The target is an ATP-binding cassette domain-containing protein from Fervidicoccus.

Target sequence: MEKLLELVGVTSKYGKEIVLERVNLSLEEGKAVVVRGRSGVGKTTLLKIAALLKRPLGGEVIYRGVDVWKENPKKRDELRREISYIPQFPDLIDDLSIRENIVLPLIVRKWKEDEADERARELMESLGIASLAERRPKELSGGQKQRALIARALISNPKVIIADEPTSFLDEDNSDRVFEVLESYMTKNHAGIIISTTELEGSGKAGWEEYHLEKGKLEKKWKEA

Starting binder: QEEEEREEEYSDKRVRELLKKIARIYKKPPNPDEKKEFIRRLAKIFNLDVEPIQKLLEEFEKQ

Modelled complex:
């Protein structure tokens, strides 16, 4: 067992309102966590802290044994490169083709050309968007855009994937495909996954840990009634 | 096989072409607020802080 990420007693605000009060969360290699909660309760803040993109007001964020906010900025960016963040709302760049959007994270990661091209093709095929590679984002449906975002998040071969409501705008078939791709990636690469959702039904898979965020408190829940 | 080597130049060439497109997009917005928002989008896409992204674009503009 090896922990990828730990939030220990994390407190944070949005504006002047505390949205996280000494929360704890642990993510291990090859494991997935679902964070459930109402819209506006602080899920995005929690996920940005987990992605090392936001400094908490208190507590510790430990990634692969390193207390992240005690390190210098260069070291933090090195750690951040191992994590991919999928926002709730598609942020594809309209002036770029879908293929260009998908490979964009590699600009700062120096990859071999043939490996990048092959990986992009494989990801697009697994997500059912290979025929759309040369199109622009405005030519895609919401579900196709979301699958392009998933491909973009996976292109850099991350150790941790953090997704903010990744299926909130998808029908059930597209949601199932997204979860299948993420779980396959997790299993093959021994990656950690954190997703958030407002849904009370059916999201996730057996073996995924569930947490509920409410009134600043993050509590682990059992799947049994 | 121990020479999994690495060479280079192509990813740099592809990166330069994509960076040229990004730089042109970055220069299009006439106001500072839209430029700041574009940089924030890139930071989330790269999963990096804002400053490295700004530095990258500024260094490219020296070309």
């Amino acid at each position: 067992m090896e922990k990828l990420l730990e939030l220990v007693g994390v407190t944070s605000k949005y504006g002047k309102e505390i949205v996280l009060e000494r929360v704890n969360l642990s993510l291990e290699e090859g494991k997935a966590v679902v964070v459930r909660g109402r819209s506006g309760v602080g899920k995005t803040t929690l996920l940005k802290i987990a992605a090392l993109l936001k400094r908490p007001l208190g507590g510790e964020v430990i990634y692969r044994g390193v207390d992240v906010w005690k390190e210098n900025p260069k070291k933090r960016d090195e750690l951040r490169r191992e994590i991919s963040y999928i926002p709730q709302f598609p942020d594809l760049i309209d002036d770029l083709s879908i293929r260009e959007n998908i490979v964009l994270p590699l600009i700062v990661r120096k990859w071999k050309e043939d490996e990048a091209d092959e990986r992009a093709r494989e990801l697009m095929e697994s997500l059912g968007i290979a025929s759309l590679a040369e199109r622009r984002p405005k030519e895609l449906s919401g579900g196709q855009k979301q699958r392009a975002l998933i491909a973009r998040a996976l292109i850099s071969n991350p150790k941790v994937i953090i997704a903010d409501e990744p299926t909130s705008f998808l029908d059930e078939d597209n949601s199932d495909r997204v979860f299948e791709v993420l779980e396959s990636y997790m299993t093959k690469n021994h990656a950690g996954i954190i997703i958030s959702t407002t849904e009370l039904e059916g999201s996730g898979k057996a073996g995924w840990e569930e947490y509920h965020l409410e009134k600043g408190k993050l509590e682990k829940k059992w799947k049994e009634a | 096989q121990e020479e999994e080597e690495r060479e280079e130049e192509y990813s740099d060439k592809r990166v330069r072409e994509l960076l040229k497109k990004i730089a042109r997009i970055y220069k299009k917005p006439p106001n500072p607020d839209e430029k700041k928002e574009f940089i924030r989008r890139l930071a989330k896409i790269f999963n990096l802080d804002v400053e490295p992204i700004q530095k990258l674009l500024e260094e490219f503009e020296k070309q």

All structures and binding outcomes here come from computational prediction, not from measurement.

What does E3Y/E7I do to the starting binder? Predicted binding is improved, and this becomes the parent sequence. Neither loop position holds a steady contact before or after, so the contacts do not explain the gain. Elsewhere, the binder's Arg14 gives up target Glu113 and settles against Asp117.

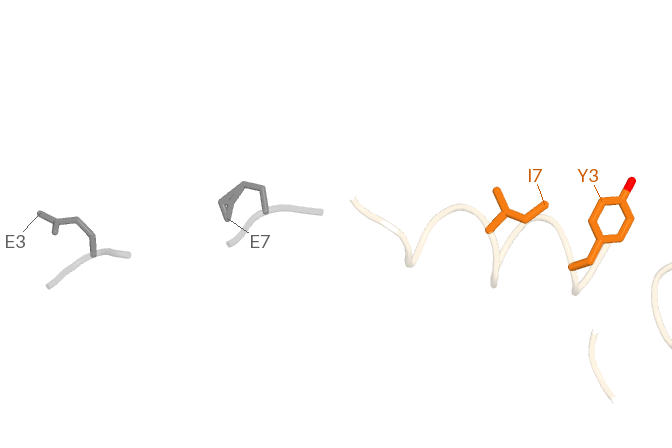
E3Y/E7I with the old binder laid onto the new pose and no target residue near enough to draw; close-ups show old side chains in gray, new ones in orange and target residues in blue. These views use one predicted model apiece and draw its polar contacts as dashes; a bond that most other predictions lack is treated as absent in the text.

How does V15S fare? Predicted binding is essentially unchanged, and the parent sequence stays. Val15, in the binder's first helix, rests against target Leu106 and Ile107, whereas the small, polar serine makes no lasting contact. Binder Tyr10 picks up target Val108, which may offset the loss.

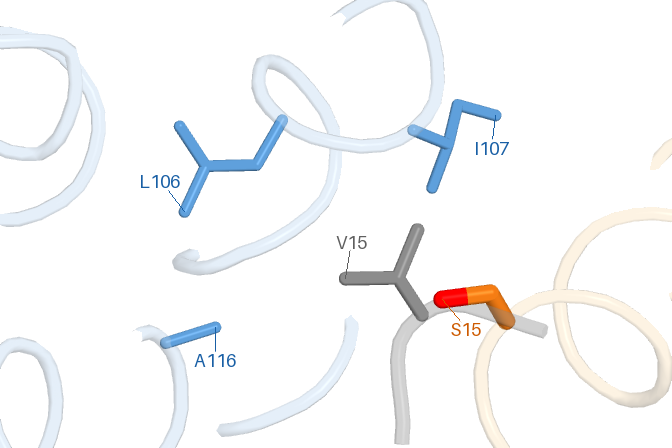
V15S beside target Leu106, Ile107 and Ala116.

What follows from F38Y/I45L/F46W/I53D? Predicted affinity is far lower, and the variant cannot be placed reliably on the target. In the parent sequence, Phe38, Ile45 and Phe46 of the second helix cover a hydrophobic patch comprising target Ile93, Leu104, Pro105, Ile107 and Val108, while Ile53 only grazes Val108. Adding bulk and polarity here may spoil the fit, though no single replacement can be blamed.

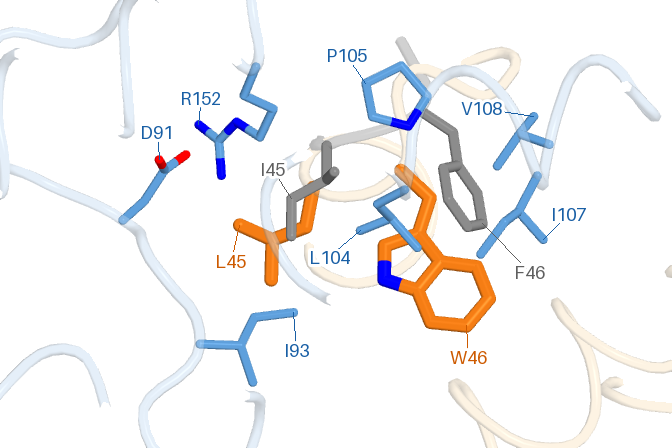
F46W and I45L near target Ile93, Leu104, Pro105, Ile107 and Val108.

And R14Q/R41D/I45L/D49E? This variant is predicted to bind much more weakly, with no dependable pose. The binder loses Arg14, which forms a salt bridge with target Asp117, and Arg41, which hydrogen-bonds to the backbone of target Leu92. Aspartate cannot donate that bond and may be repelled by target Asp91. Ile45 is also altered again, and Glu49 retains a negative charge where Asp49 sits near target Asp77.

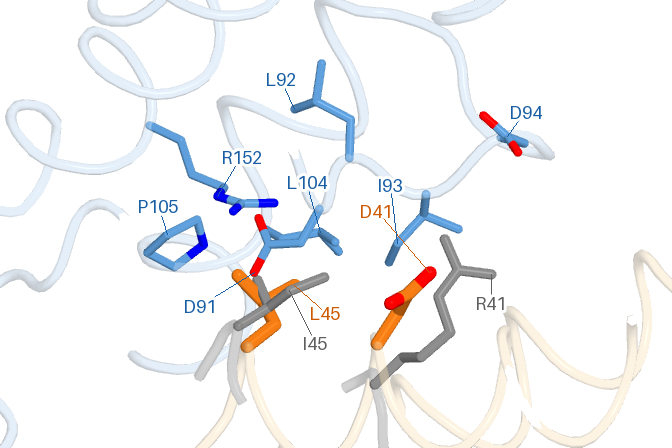
I45L and R41D near target Asp91, Leu92, Ile93 and Leu104.

What happens with Y10I/I45W? Predicted binding is sharply reduced, and no trustworthy complex emerges. The binder's loop residue Tyr10 lies against target Ile107 and Lys110 and hydrogen-bonds to the Ile107 backbone, which an isoleucine side chain cannot do. Tryptophan may also be too large for the space Ile45 fills among target Ile93, Leu104 and Arg152.

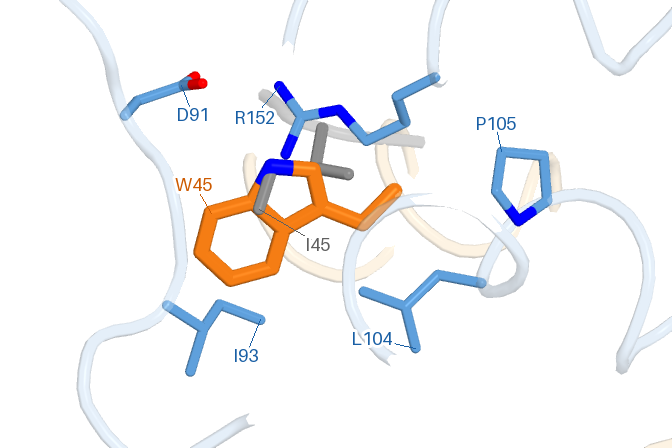
I45W among target Ile93, Leu104, Pro105 and Arg152.

Where does D12E/R41F lead? The pair is predicted to diminish binding greatly, leaving the pose uncertain. Binder Asp12 touches target Asp114 and hydrogen-bonds to the Ala116 backbone, a geometry the longer glutamate might miss. Phenylalanine at 41 cannot reproduce arginine's hydrogen bond to target Leu92. Either change could be responsible.

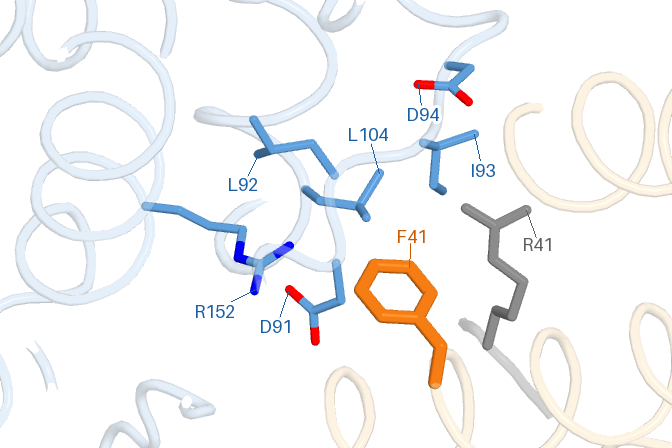
R41F near target Asp91, Leu92, Ile93 and Asp94.

What about R14L/I53L? Predicted affinity is lower. Binder Leu14 lies against target Arg99, Val103 and Asp117 but gives up the salt bridge, while Leu53 in the third helix loses isoleucine's faint touch on target Val108. The new packing may not repay what is lost, although the two replacements cannot be separated.

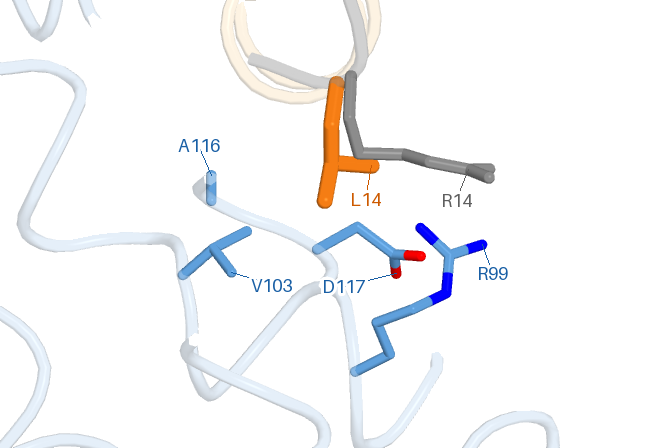
R14L beside target Arg99, Val103, Ala116 and Asp117.

How does the first helix respond to K21N/I22L? Predicted binding is reduced. Binder Lys21 lays its long chain against target Leu96 and forms a salt bridge with Glu100, whereas the shorter, neutral asparagine keeps only a hydrogen bond to Glu100. Leu22 retains target Leu104 but trades Leu96 for Ile107. Losing the charge pair and the cover over Leu96 is a plausible cost.

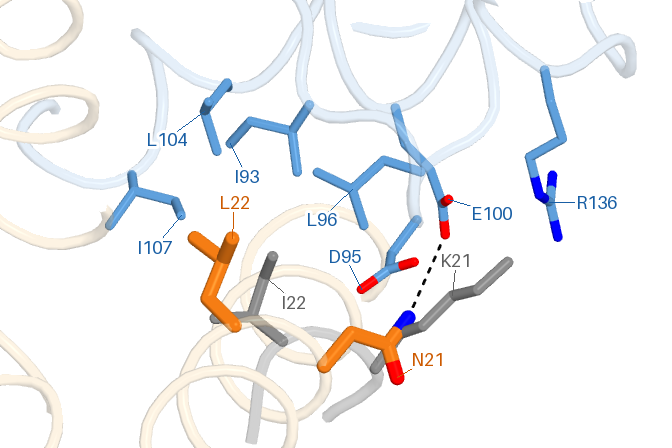
I22L and K21N near target Leu96, Glu100, Leu104 and Ile107.

What is the effect of E9A/I53V? Predicted binding is about the same, so the parent sequence stands. The binder loses Glu9's salt bridge to target Lys110 and Ile53's marginal contact with Val108, while its Arg41 regains a hydrogen bond to the target's Asp91 backbone. A salt bridge from a flexible loop may be worth little, since water competes for both charges.

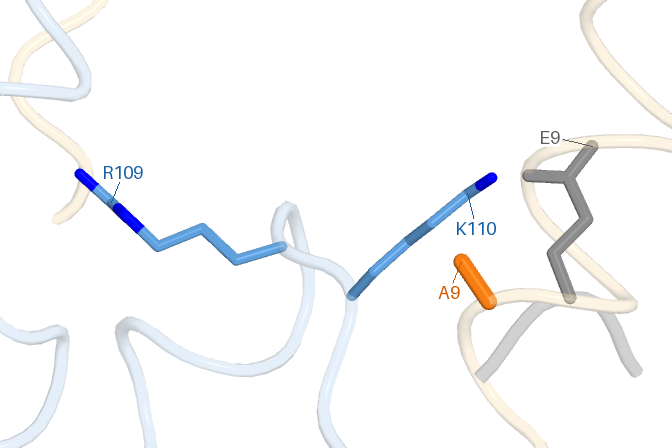
E9A near target Arg109 and Lys110, with the old binder laid onto the new pose.

What comes of R14M/I22L/K44A/F46I? The variant is predicted to bind more tightly and becomes the parent sequence. Flexible Met14 exchanges the Asp117 salt bridge for packing against target Glu113 and Ala116. Ala44 meets target Leu53, where lysine had no stable partner. Ile46 keeps target Ile107 and Val108 but releases Leu104 and Pro105, and Leu22 stays on Leu104. Compact nonpolar side chains may seat the second helix better, but none of these replacements is tested alone.

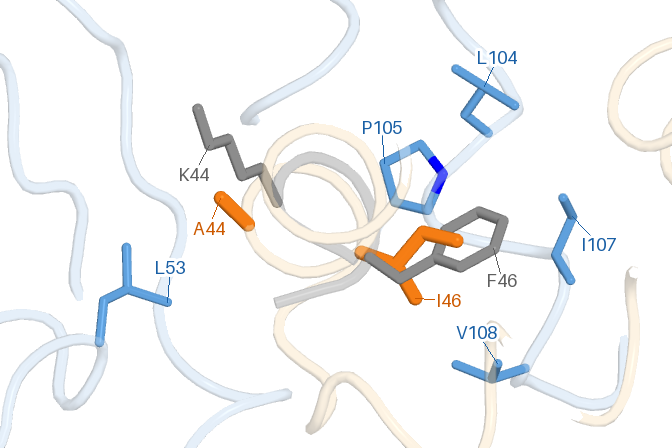
F46I and K44A near target Leu53, Leu104, Pro105, Ile107 and Val108.

What does Y10D/I46R bring? Predicted affinity is far lower, with no credible placement of the binder. Arginine puts a charge where Ile46 meets the nonpolar target residues Ile107 and Val108, and burying a charge is usually costly. Binder Tyr10 now only brushes target Glu113, but an aspartate there could be repelled by it.

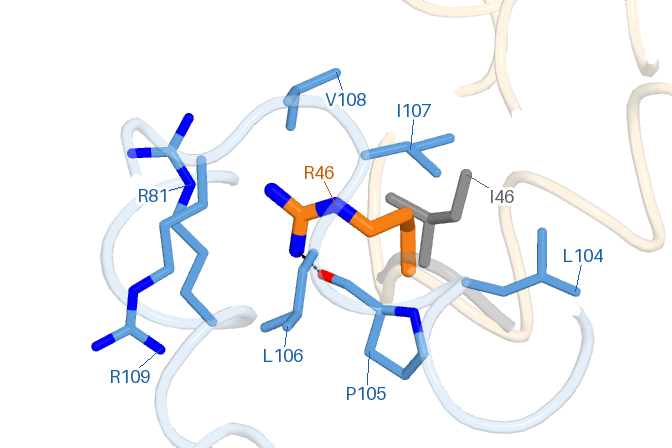
I46R near target Arg81, Ile107, Val108 and Arg109.

How about S11L/M14R/A44Y/L48V? Predicted binding is greatly reduced, and the pose is again unresolved. Leucine lacks the hydroxyl of binder Ser11, which hydrogen-bonds to the backbone of target Trp111. Tyrosine may crowd target Leu53, and valine may fall short of Leu48's contacts with target Asp77 and Val108. Arg14 appears in earlier parent sequences, so it seems unlikely to explain the whole drop.

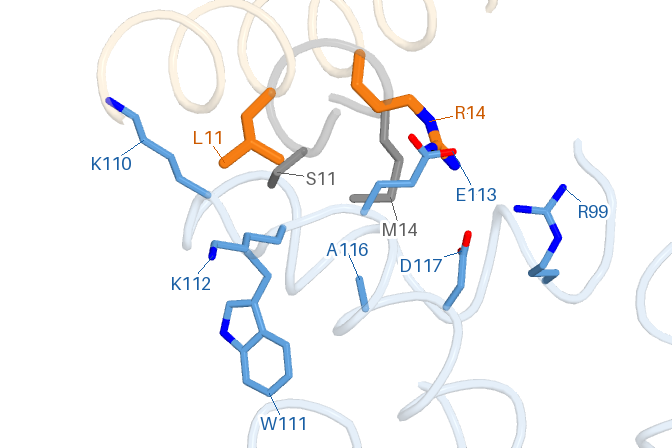
M14R and S11L near target Trp111, Glu113, Ala116 and Asp117.

What happens in the loop after the second helix with N47G/D49S? The pair is predicted to boost binding and is carried forward in the parent sequence. Asn47 leans on target Arg80 and Arg81 and bonds to the Ile83 backbone, whereas Gly47 hydrogen-bonds to Arg81 through its own backbone. Ser49 forfeits a salt bridge to target Arg80, but keeps the backbone bond to Asp77 and adds a side-chain one. Relief from charge repulsion with Asp77, together with glycine's flexibility, may account for the gain.

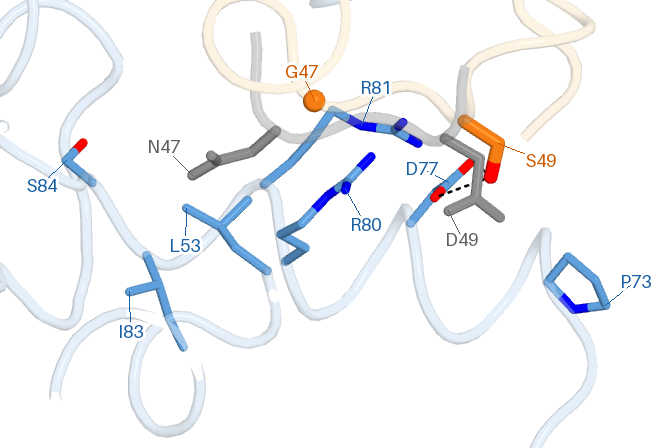
N47G and D49S near target Asp77, Arg80, Arg81 and Ile83.

Where does D12L/L22V leave the design? It is predicted to bind far more weakly. Binder Leu22 sits against target Leu104, but the shorter valine scarcely reaches either Leu104 or Leu96. Position 12 loses only a glancing contact with target Glu113, and binder Met14 slips off Val103. A gap at position 22 is a reasonable suspect, though it is not isolated.

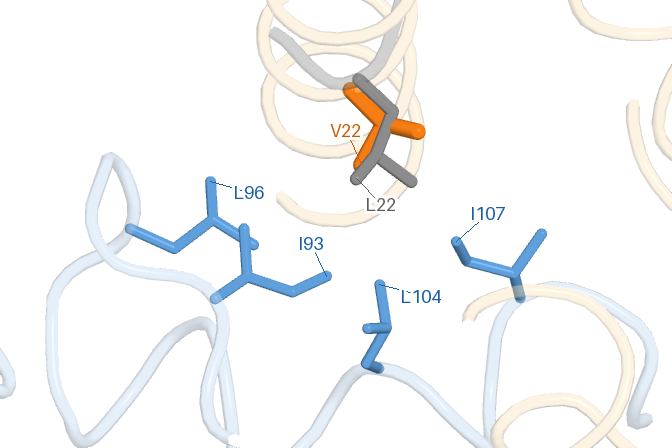
L22V near target Ile93, Leu96, Leu104 and Ile107.

What is the result of I25L/L42Q? Predicted affinity is much lower, and no reliable pose is found. Binder Ile25 rests against target Asp95, and leucine changes the shape of that contact. Leu42 hardly touches target Ile93, so the contacts explain little; a polar glutamine might instead disturb the packing between the binder's own helices.

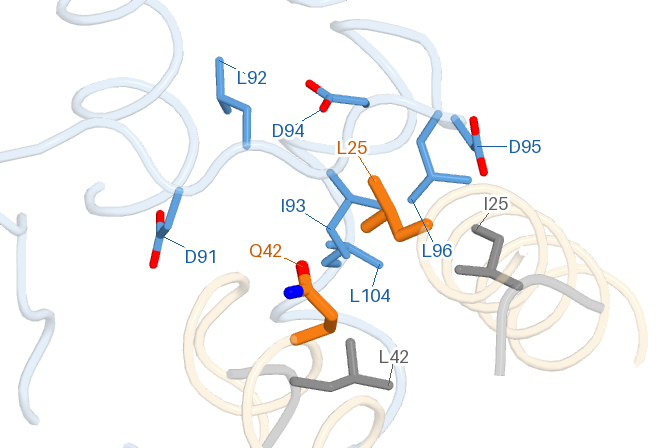
I25L and L42Q, laid onto the earlier design's pose, near target Ile93, Asp95 and Leu96.

How does M14T/I46N/G47Q/S49K compare? Predicted binding is reduced. Thr14 hydrogen-bonds to target Asp117 but leaves Val103 and Ala116. Asn46 puts a polar amide against target Ile107 and Val108, and the backbone bond to Arg109 disappears. Gln47 reaches target Leu53, Arg80 and Ile83 instead of Arg81, while Lys49 loses the bonds to Asp77. Binder Lys28 also loses its salt bridge to target Asp95. The new contacts apparently do not compensate.

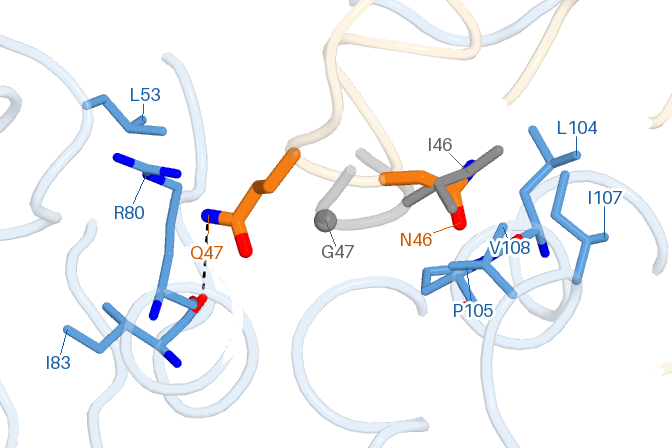
I46N and G47Q near target Leu53, Arg80, Ile83, Ile107 and Val108.

What does V15S do in the present parent sequence? Predicted binding is improved, and the replacement is kept. Valine here only skims target Ile107, as does serine, so little packing is sacrificed. Elsewhere, binder Tyr3 gains target Pro73 and Lys74, and Tyr10 gains Ile107. Serine may let the binder's opening loop settle differently. The same replacement is neutral in the second round, so its value appears to depend on the surrounding sequence.

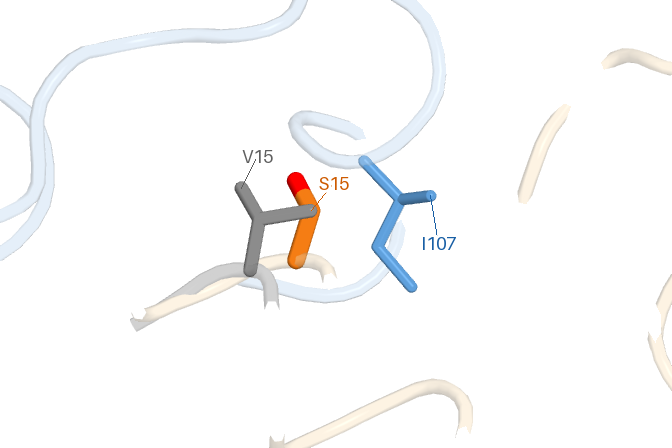
V15S beside target Ile107.

The best design overall carries E3Y/E7I/R14M/V15S/I22L/K44A/F46I/N47G/D49S. Its predicted affinity is far higher than that of the starting binder, and its interface is modelled with confidence.

Final binder: QEYEERIEEYSDKMSRELLKKLARIYKKPPNPDEKKEFIRRLAAIIGLSVEPIQKLLEEFEKQ

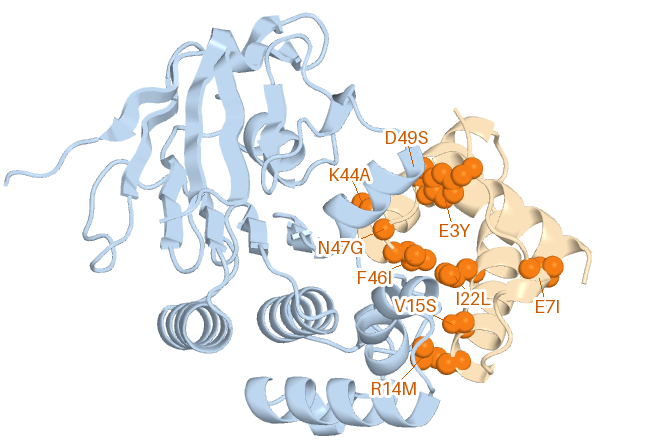
The whole final complex, with the target in pale blue, the binder in pale orange and side chains that differ from the start as orange spheres.

So what does this target want from a binder? The predictions favor nonpolar cover over the target's stretch from Val103 to Val108, supplied by binder Met14, Leu18, Leu19, Leu22, Ile45 and Ile46. Position 22 appears to need the reach of leucine or isoleucine, and position 46 a hydrophobic side chain no larger than phenylalanine. Isoleucine is the safest choice at 45, although its replacements always come with other changes.

Around that core, the predictions favor binder Lys21 and Lys28 opposite target Glu100 and Asp95, with Ile25 against Asp95 and Arg41 beside Asp91. Small residues suit the end of the second helix and the following loop: Ala44 against target Leu53, Gly47 at Arg81 and Ser49 bonded to Asp77, with Leu48 retained against Val108. In the binder's opening loop, Tyr3 and Tyr10 add aromatic contacts at target Pro73 and Ile107, and serine at 15 helps once the other replacements are in place.

The predictions, mostly from combined replacements, argue against tryptophan at binder position 45 or 46, polar or charged side chains at 46, a shorter residue at 22, and giving up Lys21 or Arg41.